# Fitting a minibinder to guanylate kinase

Guanylate kinase presents a mixed chemical problem: a glycine-rich loop with basic side chains nearby, strands bearing tyrosines and glutamates, and helices where leucines lie among polar residues. The 64-residue minibinder considered here has to meet all of these with two helices and a long, acidic connecting loop.

Target sequence: MRKGNLFVLSGPSGAGKGTLVARLLSVMPHLWLSVSATTRNPRPGERDGVSYYFFDKEQFQHAIDHDEMLEWASYAGNFYGTPRASVEEKRSRGIDVLLEIEVQGALQIKKKCPDAHLIFVETPSLSVLEARLRARNTEDEEAICKRLAQAELELSLKKEYNYVLVNDDLDTALHQLVDYITSSSH

Starting binder: QLREYIRSLIRALRMLAEMDANGEPDDADADDPDDDDGGYPHSRRPRLEFYAAFFTEKIIEELQ

The predicted pose of the binder on its target:
């Protein structure tokens, strides 16, 4: 039986990954979006196995120590990661899996899953990314500059990826992404 | 390619040094994991430390 493909979509903050993924799933409903694990408490309306897999910190650390997380990171005293078990279960059934994670996580996946298809989403230029960040009108100049410095560093890593997708026009980017996934699934 | 990895490592290390000099909290500028456009939740310092280690490893590989 053909093993399902693993697609990893990442890129700098502000590149439009979330909107692109939402549109992708609406036109490719057979593609399974991975459910992340977290150690934070569930919020109202969140359900285990749907929003996140909710671990306690000891369970998560155990998973890290036993290579049960394909990638993980920390935020504000909590862990977030991608459980190996759920991804492998779907792939063993011939189901293609999509991970929407940031660049650090994608590099962890590259090392652990060399057959993964890494997709880097970027804007046409750093100046376009800057314009999008400033248009949000929610951060001061210092915060914008820090985000741009981080993005520039992460852009230097796109050569580690299998495919670079430029998100200028959303519909065009979506079409290209669908084509890439379809041709990889042969 | 070696030159690019060295340049990127120096950039990451300078950003970490700036965080220390400014007294920035470890989770400054982290994206909220629940934002549609915010990406994965990564505190700035652990992210930069990961990148520094990654570039260091690549440099070592190139020198072998």

All structures are models, and the effects on binding are predicted by scoring their interfaces, not measured. Each mutant is compared with the current lead, initially the starting binder.

## P33A, H42P and P46S

Together, P33A, H42P and P46S score about level with the start. In the binder's loop, Ala33 gives up proline's packing against target Tyr75 and Tyr80. Pro42 loses histidine's hydrogen bond to target Glu102 but rests against Ala73, Glu102 and Gln104. Binder position 46, in helix 2, remains peripheral. Losses and gains may cancel, and the mutations are not kept.

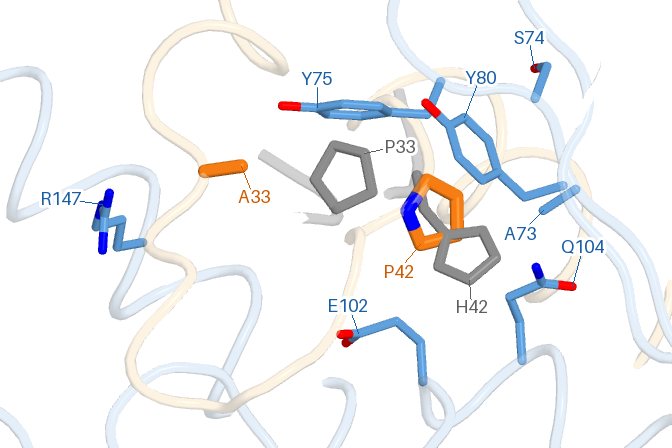
H42P and P33A near target Tyr75, Tyr80 and Glu102, with old side chains gray, new ones orange and target residues blue. Throughout, dashed lines are the polar contacts of just the one model drawn; the text goes by what most predictions agree on, which may be fewer bonds.

## D37E

The predicted effect of D37E is neutral. The longer loop side chain trades a hydrogen bond to the backbone of target Gly16 for a salt bridge with Arg136, while binder Asp31 loses its bridge to target Arg147. This looks like an even exchange, and Asp37 stays.

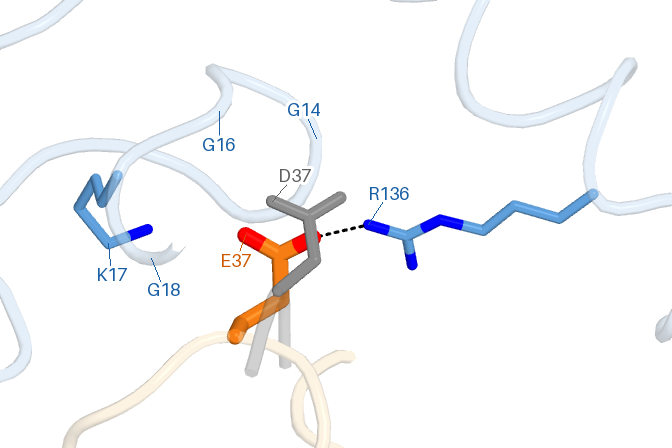
D37E beside target Gly16, Lys17 and Arg136.

## F55E

F55E is predicted to destabilize the complex. Phe55, on binder helix 2, lies against target Leu153 and Leu157. The mutant cannot be placed reliably, but a carboxylate would probably pay to shed water beside these leucines and find no partner in return.

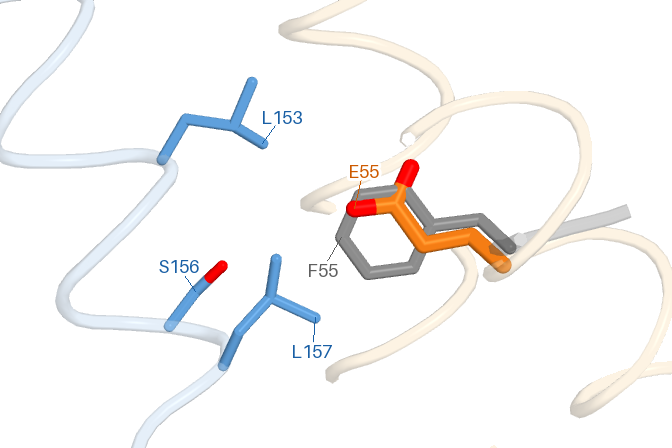
F55E with target Leu153, Ser156 and Leu157.

## F50S

F50S scores below the current lead. Also on helix 2, Phe50 covers target Gln104, Leu107 and Gln108. The mutant's binding mode is uncertain, though serine is presumably too small to replace the ring's broad contact surface.

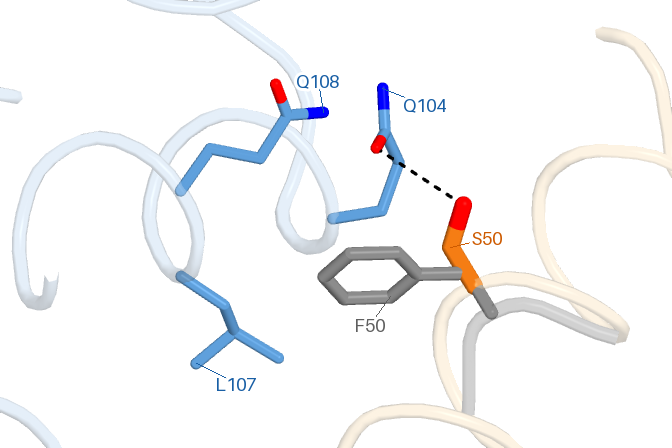
F50S with target Gln104, Leu107 and Gln108.

## Y51M

For Y51M, the predicted effect is negative. Tyr51 reaches from helix 2 in among target Val103, Gln104, Leu153, Glu154 and Leu157, hydrogen bonding to Glu154 and the Gln104 backbone. No dependable pose emerges for the mutant. Methionine is hydrophobic but has neither ring nor hydroxyl, and either loss could matter.

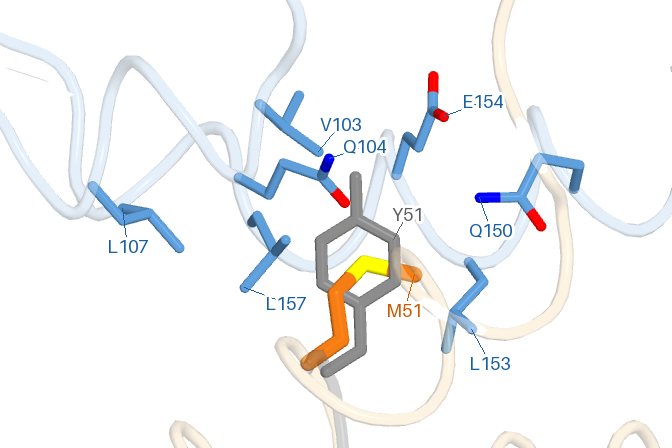
Y51M among target Val103, Gln104, Leu153, Glu154 and Leu157.

## D37E, S43G and F55S

Combining D37E, S43G and F55S is predicted to destabilize the complex greatly, and leaves its geometry unresolved. In the lead's loop, Asp37 bonds to the target Gly16 backbone and Ser43 only grazes target residues 74 to 76. Since D37E alone is neutral, removing Phe55 from the target leucines is the likeliest cause, although a more flexible loop could contribute.

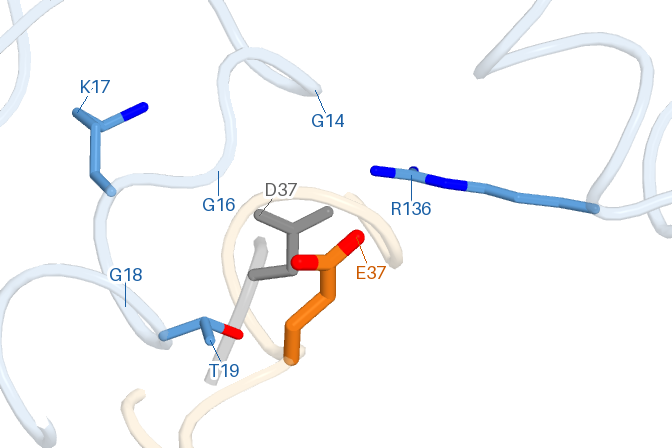
D37E near target Gly16 and Arg136, with the mutant overlaid on the lead's pose.

## D34Y, D37E and F50T

The mutant carrying D34Y, D37E and F50T scores far below the current lead. Besides lengthening residue 37, it removes the Phe50 ring and the loop carboxylate of Asp34, which pairs with target Arg40 and Arg43 and hydrogen bonds to Tyr52. Losing the ring is a plausible cause given F50S, but there is no trustworthy pose and the effects cannot be separated.

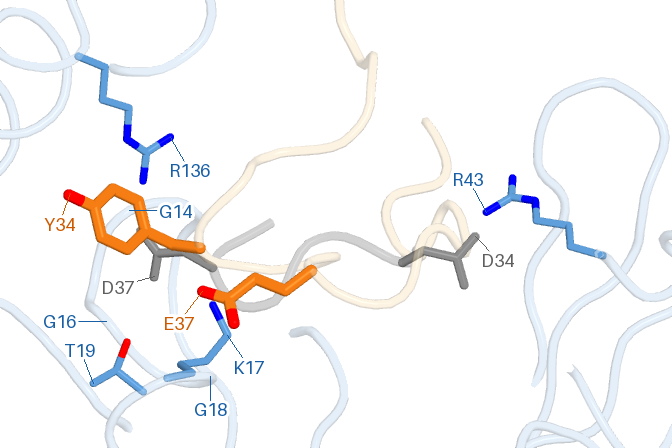
D34Y and D37E superimposed on the lead's pose, near target Gly16, Arg43 and Arg136.

## D29P

D29P is predicted to stabilize the complex greatly, and this mutant becomes the current lead. Asp29 in the loop lies against target Lys146, whereas Pro29 merely brushes Tyr75, so its own contacts do not explain the gain. Elsewhere, binder Asp35 gains a hydrogen bond to target Ser13, and binder Glu24 escapes the like charge of target Glu142, although binder Asp32 now approaches target Glu139. Proline restricts the backbone and removes a charge from a very acidic stretch, which may favor a better-fitting loop conformation.

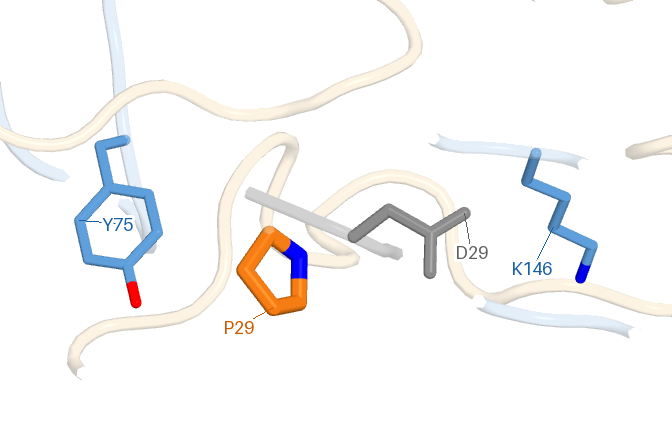
D29P with target Tyr75 and Lys146.

## D32L, D34R and D35H

D32L, D34R and D35H together have a large negative predicted effect. Leu32 loses aspartate's hydrogen bond to target Thr138. His35 keeps neither the bond to target Ser13 nor the salt bridges with Arg136 and Arg147, and Arg34 finds no lasting partner where aspartate was already marginal. Stripping so much negative charge from the loop probably suits these target arginines poorly.

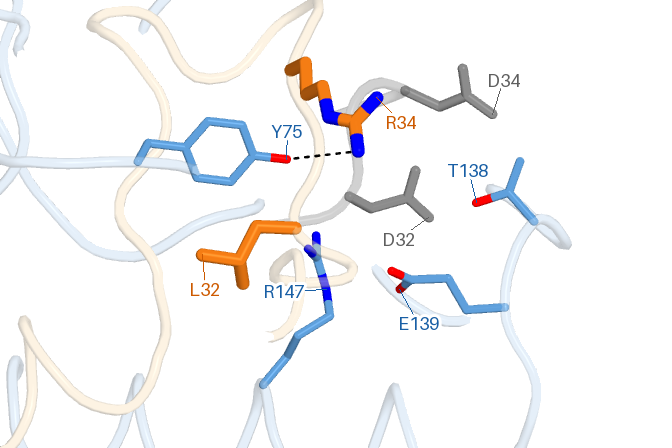
D32L and D34R near target Thr138, Glu139 and Arg147.

## P46K

P46K scores above the current lead and is carried forward with D29P. Pro46 hardly reaches target Ser74 and Gln104, while Lys46 hydrogen bonds to Ser74. That bond may help, as may restoring a backbone NH in helix 2, even though binder Ser43 loses its hydrogen bonds to the target backbone at Ser74 and Ala76.

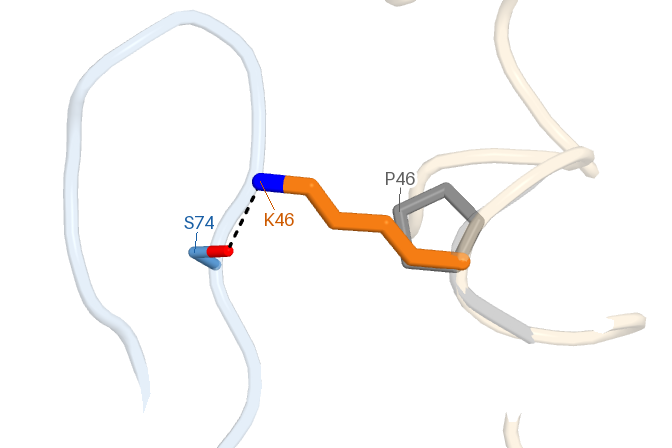
P46K beside target Ser74.

## Y40V

Y40V is predicted to destabilize the complex. From the loop, Tyr40 nestles against target Tyr52, Glu71, Tyr80 and Gly81 and hydrogen bonds to Glu71. Valine retains only the Tyr80 contact, suggesting that this site needs the reach of the ring, its polar tip, or both.

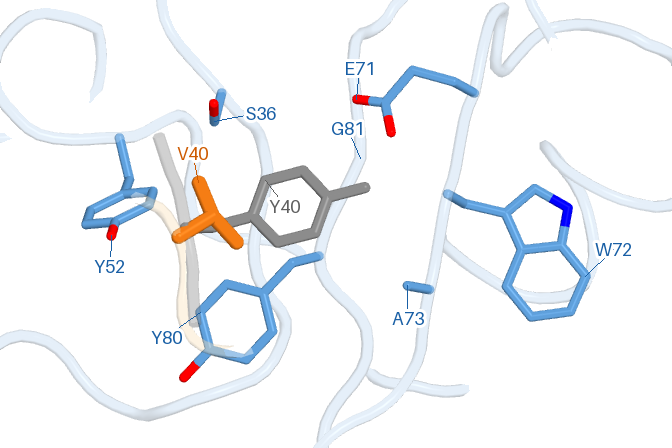
Y40V among target Tyr52, Glu71, Tyr80 and Gly81.

## D32G

D32G leaves predicted stability essentially unchanged and is not kept. Glycine gives up the hydrogen bond to target Thr138 but also removes a like charge beside Glu139. Binder Asp34 takes over bonding to Thr138, so the loop appears able to compensate.

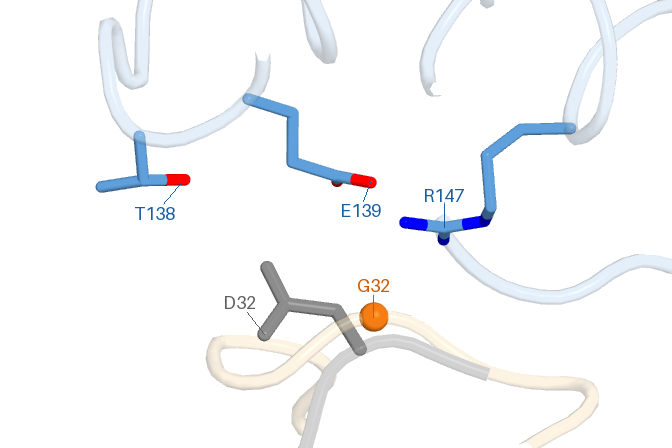
D32G with target Thr138, Glu139 and Arg147.

## Y5D

With Y5D, the binder scores much as before. On helix 1, Tyr5 leans on target Lys159 and hydrogen bonds to Glu160. Asp5 instead forms a salt bridge with Lys159 as binder Glu4 loses its own, apparently just swapping the lysine's partner. Tyr5 stays.

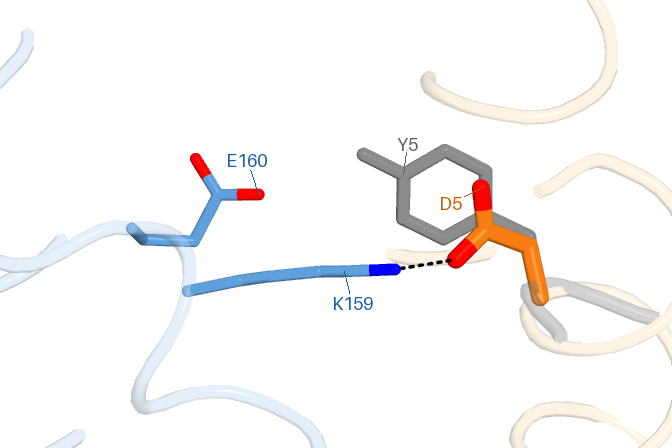
Y5D beside target Lys159 and Glu160.

## A12L, P41L and K46L

The predicted effect of A12L, P41L and K46L is strongly negative. In the lead, Ala12 on helix 1 just reaches target Leu153, Pro41 in the loop sits against target Tyr75 and Tyr80, and Lys46 bonds to target Ser74. The mutant has no reliable placement. Crowding at position 12, a loosened loop and the lost hydrogen bond are all possible causes.

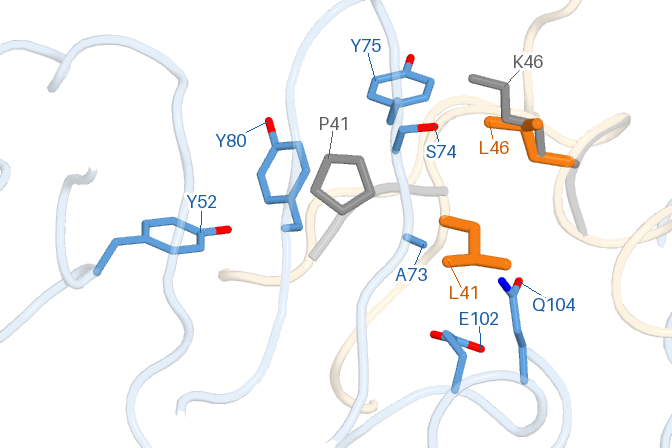
P41L and K46L overlaid on the lead's pose, near target Ser74, Tyr75 and Tyr80.

## F50V

F50V scores far below the current lead. Its contacts cannot be assigned with confidence, but valine is probably too short to span target Gln104, Leu107 and Gln108 as phenylalanine does, and its branched side chain is less suited to a helix. Taken with F50S, this suggests that a small residue falls short here whether polar or hydrophobic.

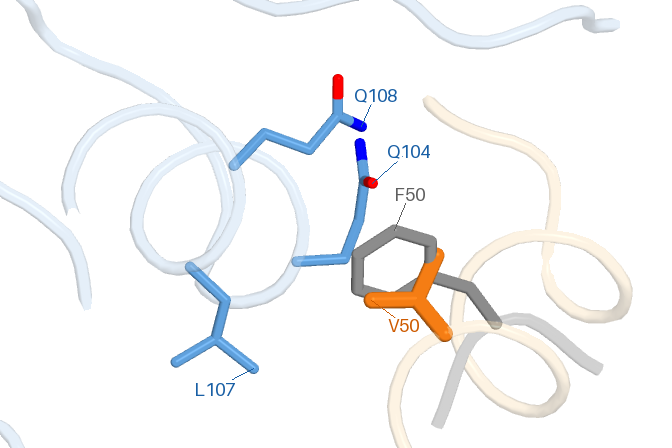
F50V with target Gln104, Leu107 and Gln108.

## R11T

R11T makes no appreciable difference to the prediction. Arg11 on helix 1 lies across target Glu152 and Leu153, and threonine keeps only the leucine contact. The extra reach seems to add little, and the lead is unchanged.

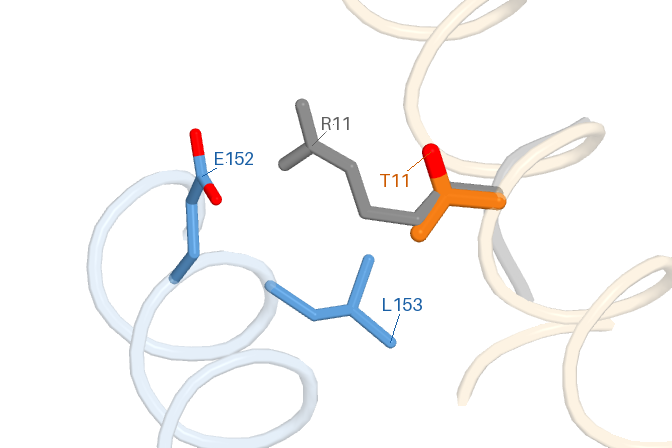
R11T beside target Glu152 and Leu153.

## D35N

D35N scores on a par with the current lead and is not adopted. The amide loses the salt bridges to target Arg136 and Arg147, but still hydrogen bonds to Ser13 and now does so to Arg136. Charge at this loop position appears dispensable when polar contacts survive, so its loss alone is unlikely to explain the D32L, D34R and D35H result.

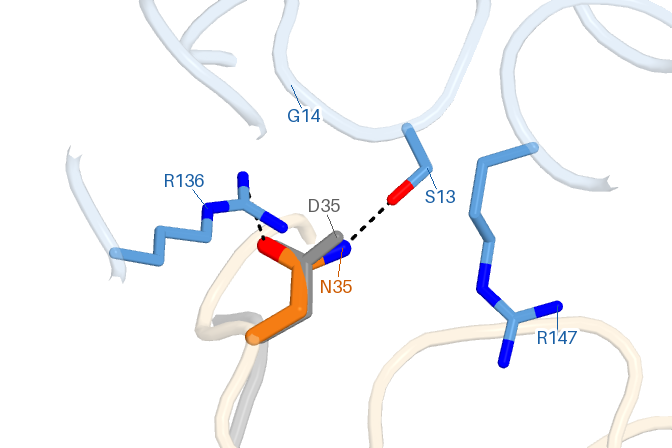
D35N with target Ser13, Arg136 and Arg147.

## D31S, H42V and R47T

D31S, H42V and R47T are together predicted to stabilize the complex, and all are kept. In the loop, Ser31 removes a negative charge near target Glu102, while Val42 retains histidine's contact with Glu102 and adds Ala73. On helix 2, Thr47 gives up arginine's salt bridges to target Glu102 and Glu154. The backbones of binder Pro29 and Ala30 gain hydrogen bonds to target Arg147, which loses its bridge to binder Asp35, and binder Lys46 no longer bonds to target Ser74. Less repulsion and a closer loop fit may outweigh the losses, but no single mutation can be credited.

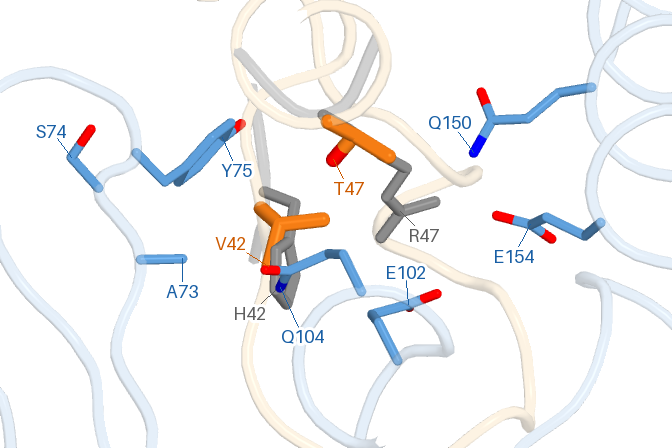
H42V and R47T near target Ala73, Glu102, Gln104 and Glu154.

## D29P, D31S, H42V, P46K and R47T together

The best design of the series carries these five mutations and scores far above the start, with a confidently modelled interface.

Its sequence: QLREYIRSLIRALRMLAEMDANGEPDDAPASDPDDDDGGYPVSRRKTLEFYAAFFTEKIIEELQ

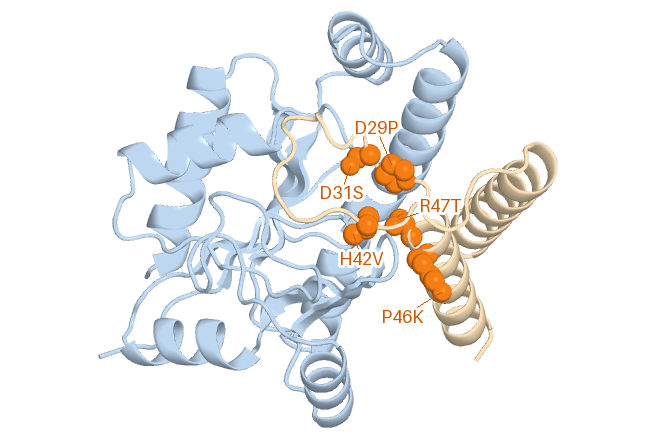
The whole complex, with the target pale blue, the binder pale orange and side chains that differ from the start as orange spheres.

## What this target wants from a binder

The predictions favor an aromatic face on binder helix 2: Phe50 against target Leu107 and its neighboring glutamines, Tyr51 combining packing with hydrogen bonds to target Gln104 and Glu154, and Phe55 over target Leu153 and Leu157. In the loop, they favor Tyr40 reaching target Glu71 and Tyr80. Every replacement tried at these positions scores lower, so smaller or nonaromatic side chains are best avoided there.

The loop is also predicted to do better with proline at 29, and the best design presents hydrogen-bonding groups to target Ser13, Arg136 and Arg147. Binder Asp32 or Asp35 can lose its charge individually, but replacing the acidic cluster with hydrophobic and basic residues is disfavored, as is placing leucines together at 12, 41 and 46. Lysine is preferred to proline at 46, and Ser31, Val42 and Thr47 are favored as a set near target Glu102. Binder positions 5, 11 and 37 tolerate the single mutations tried, with no predicted gain.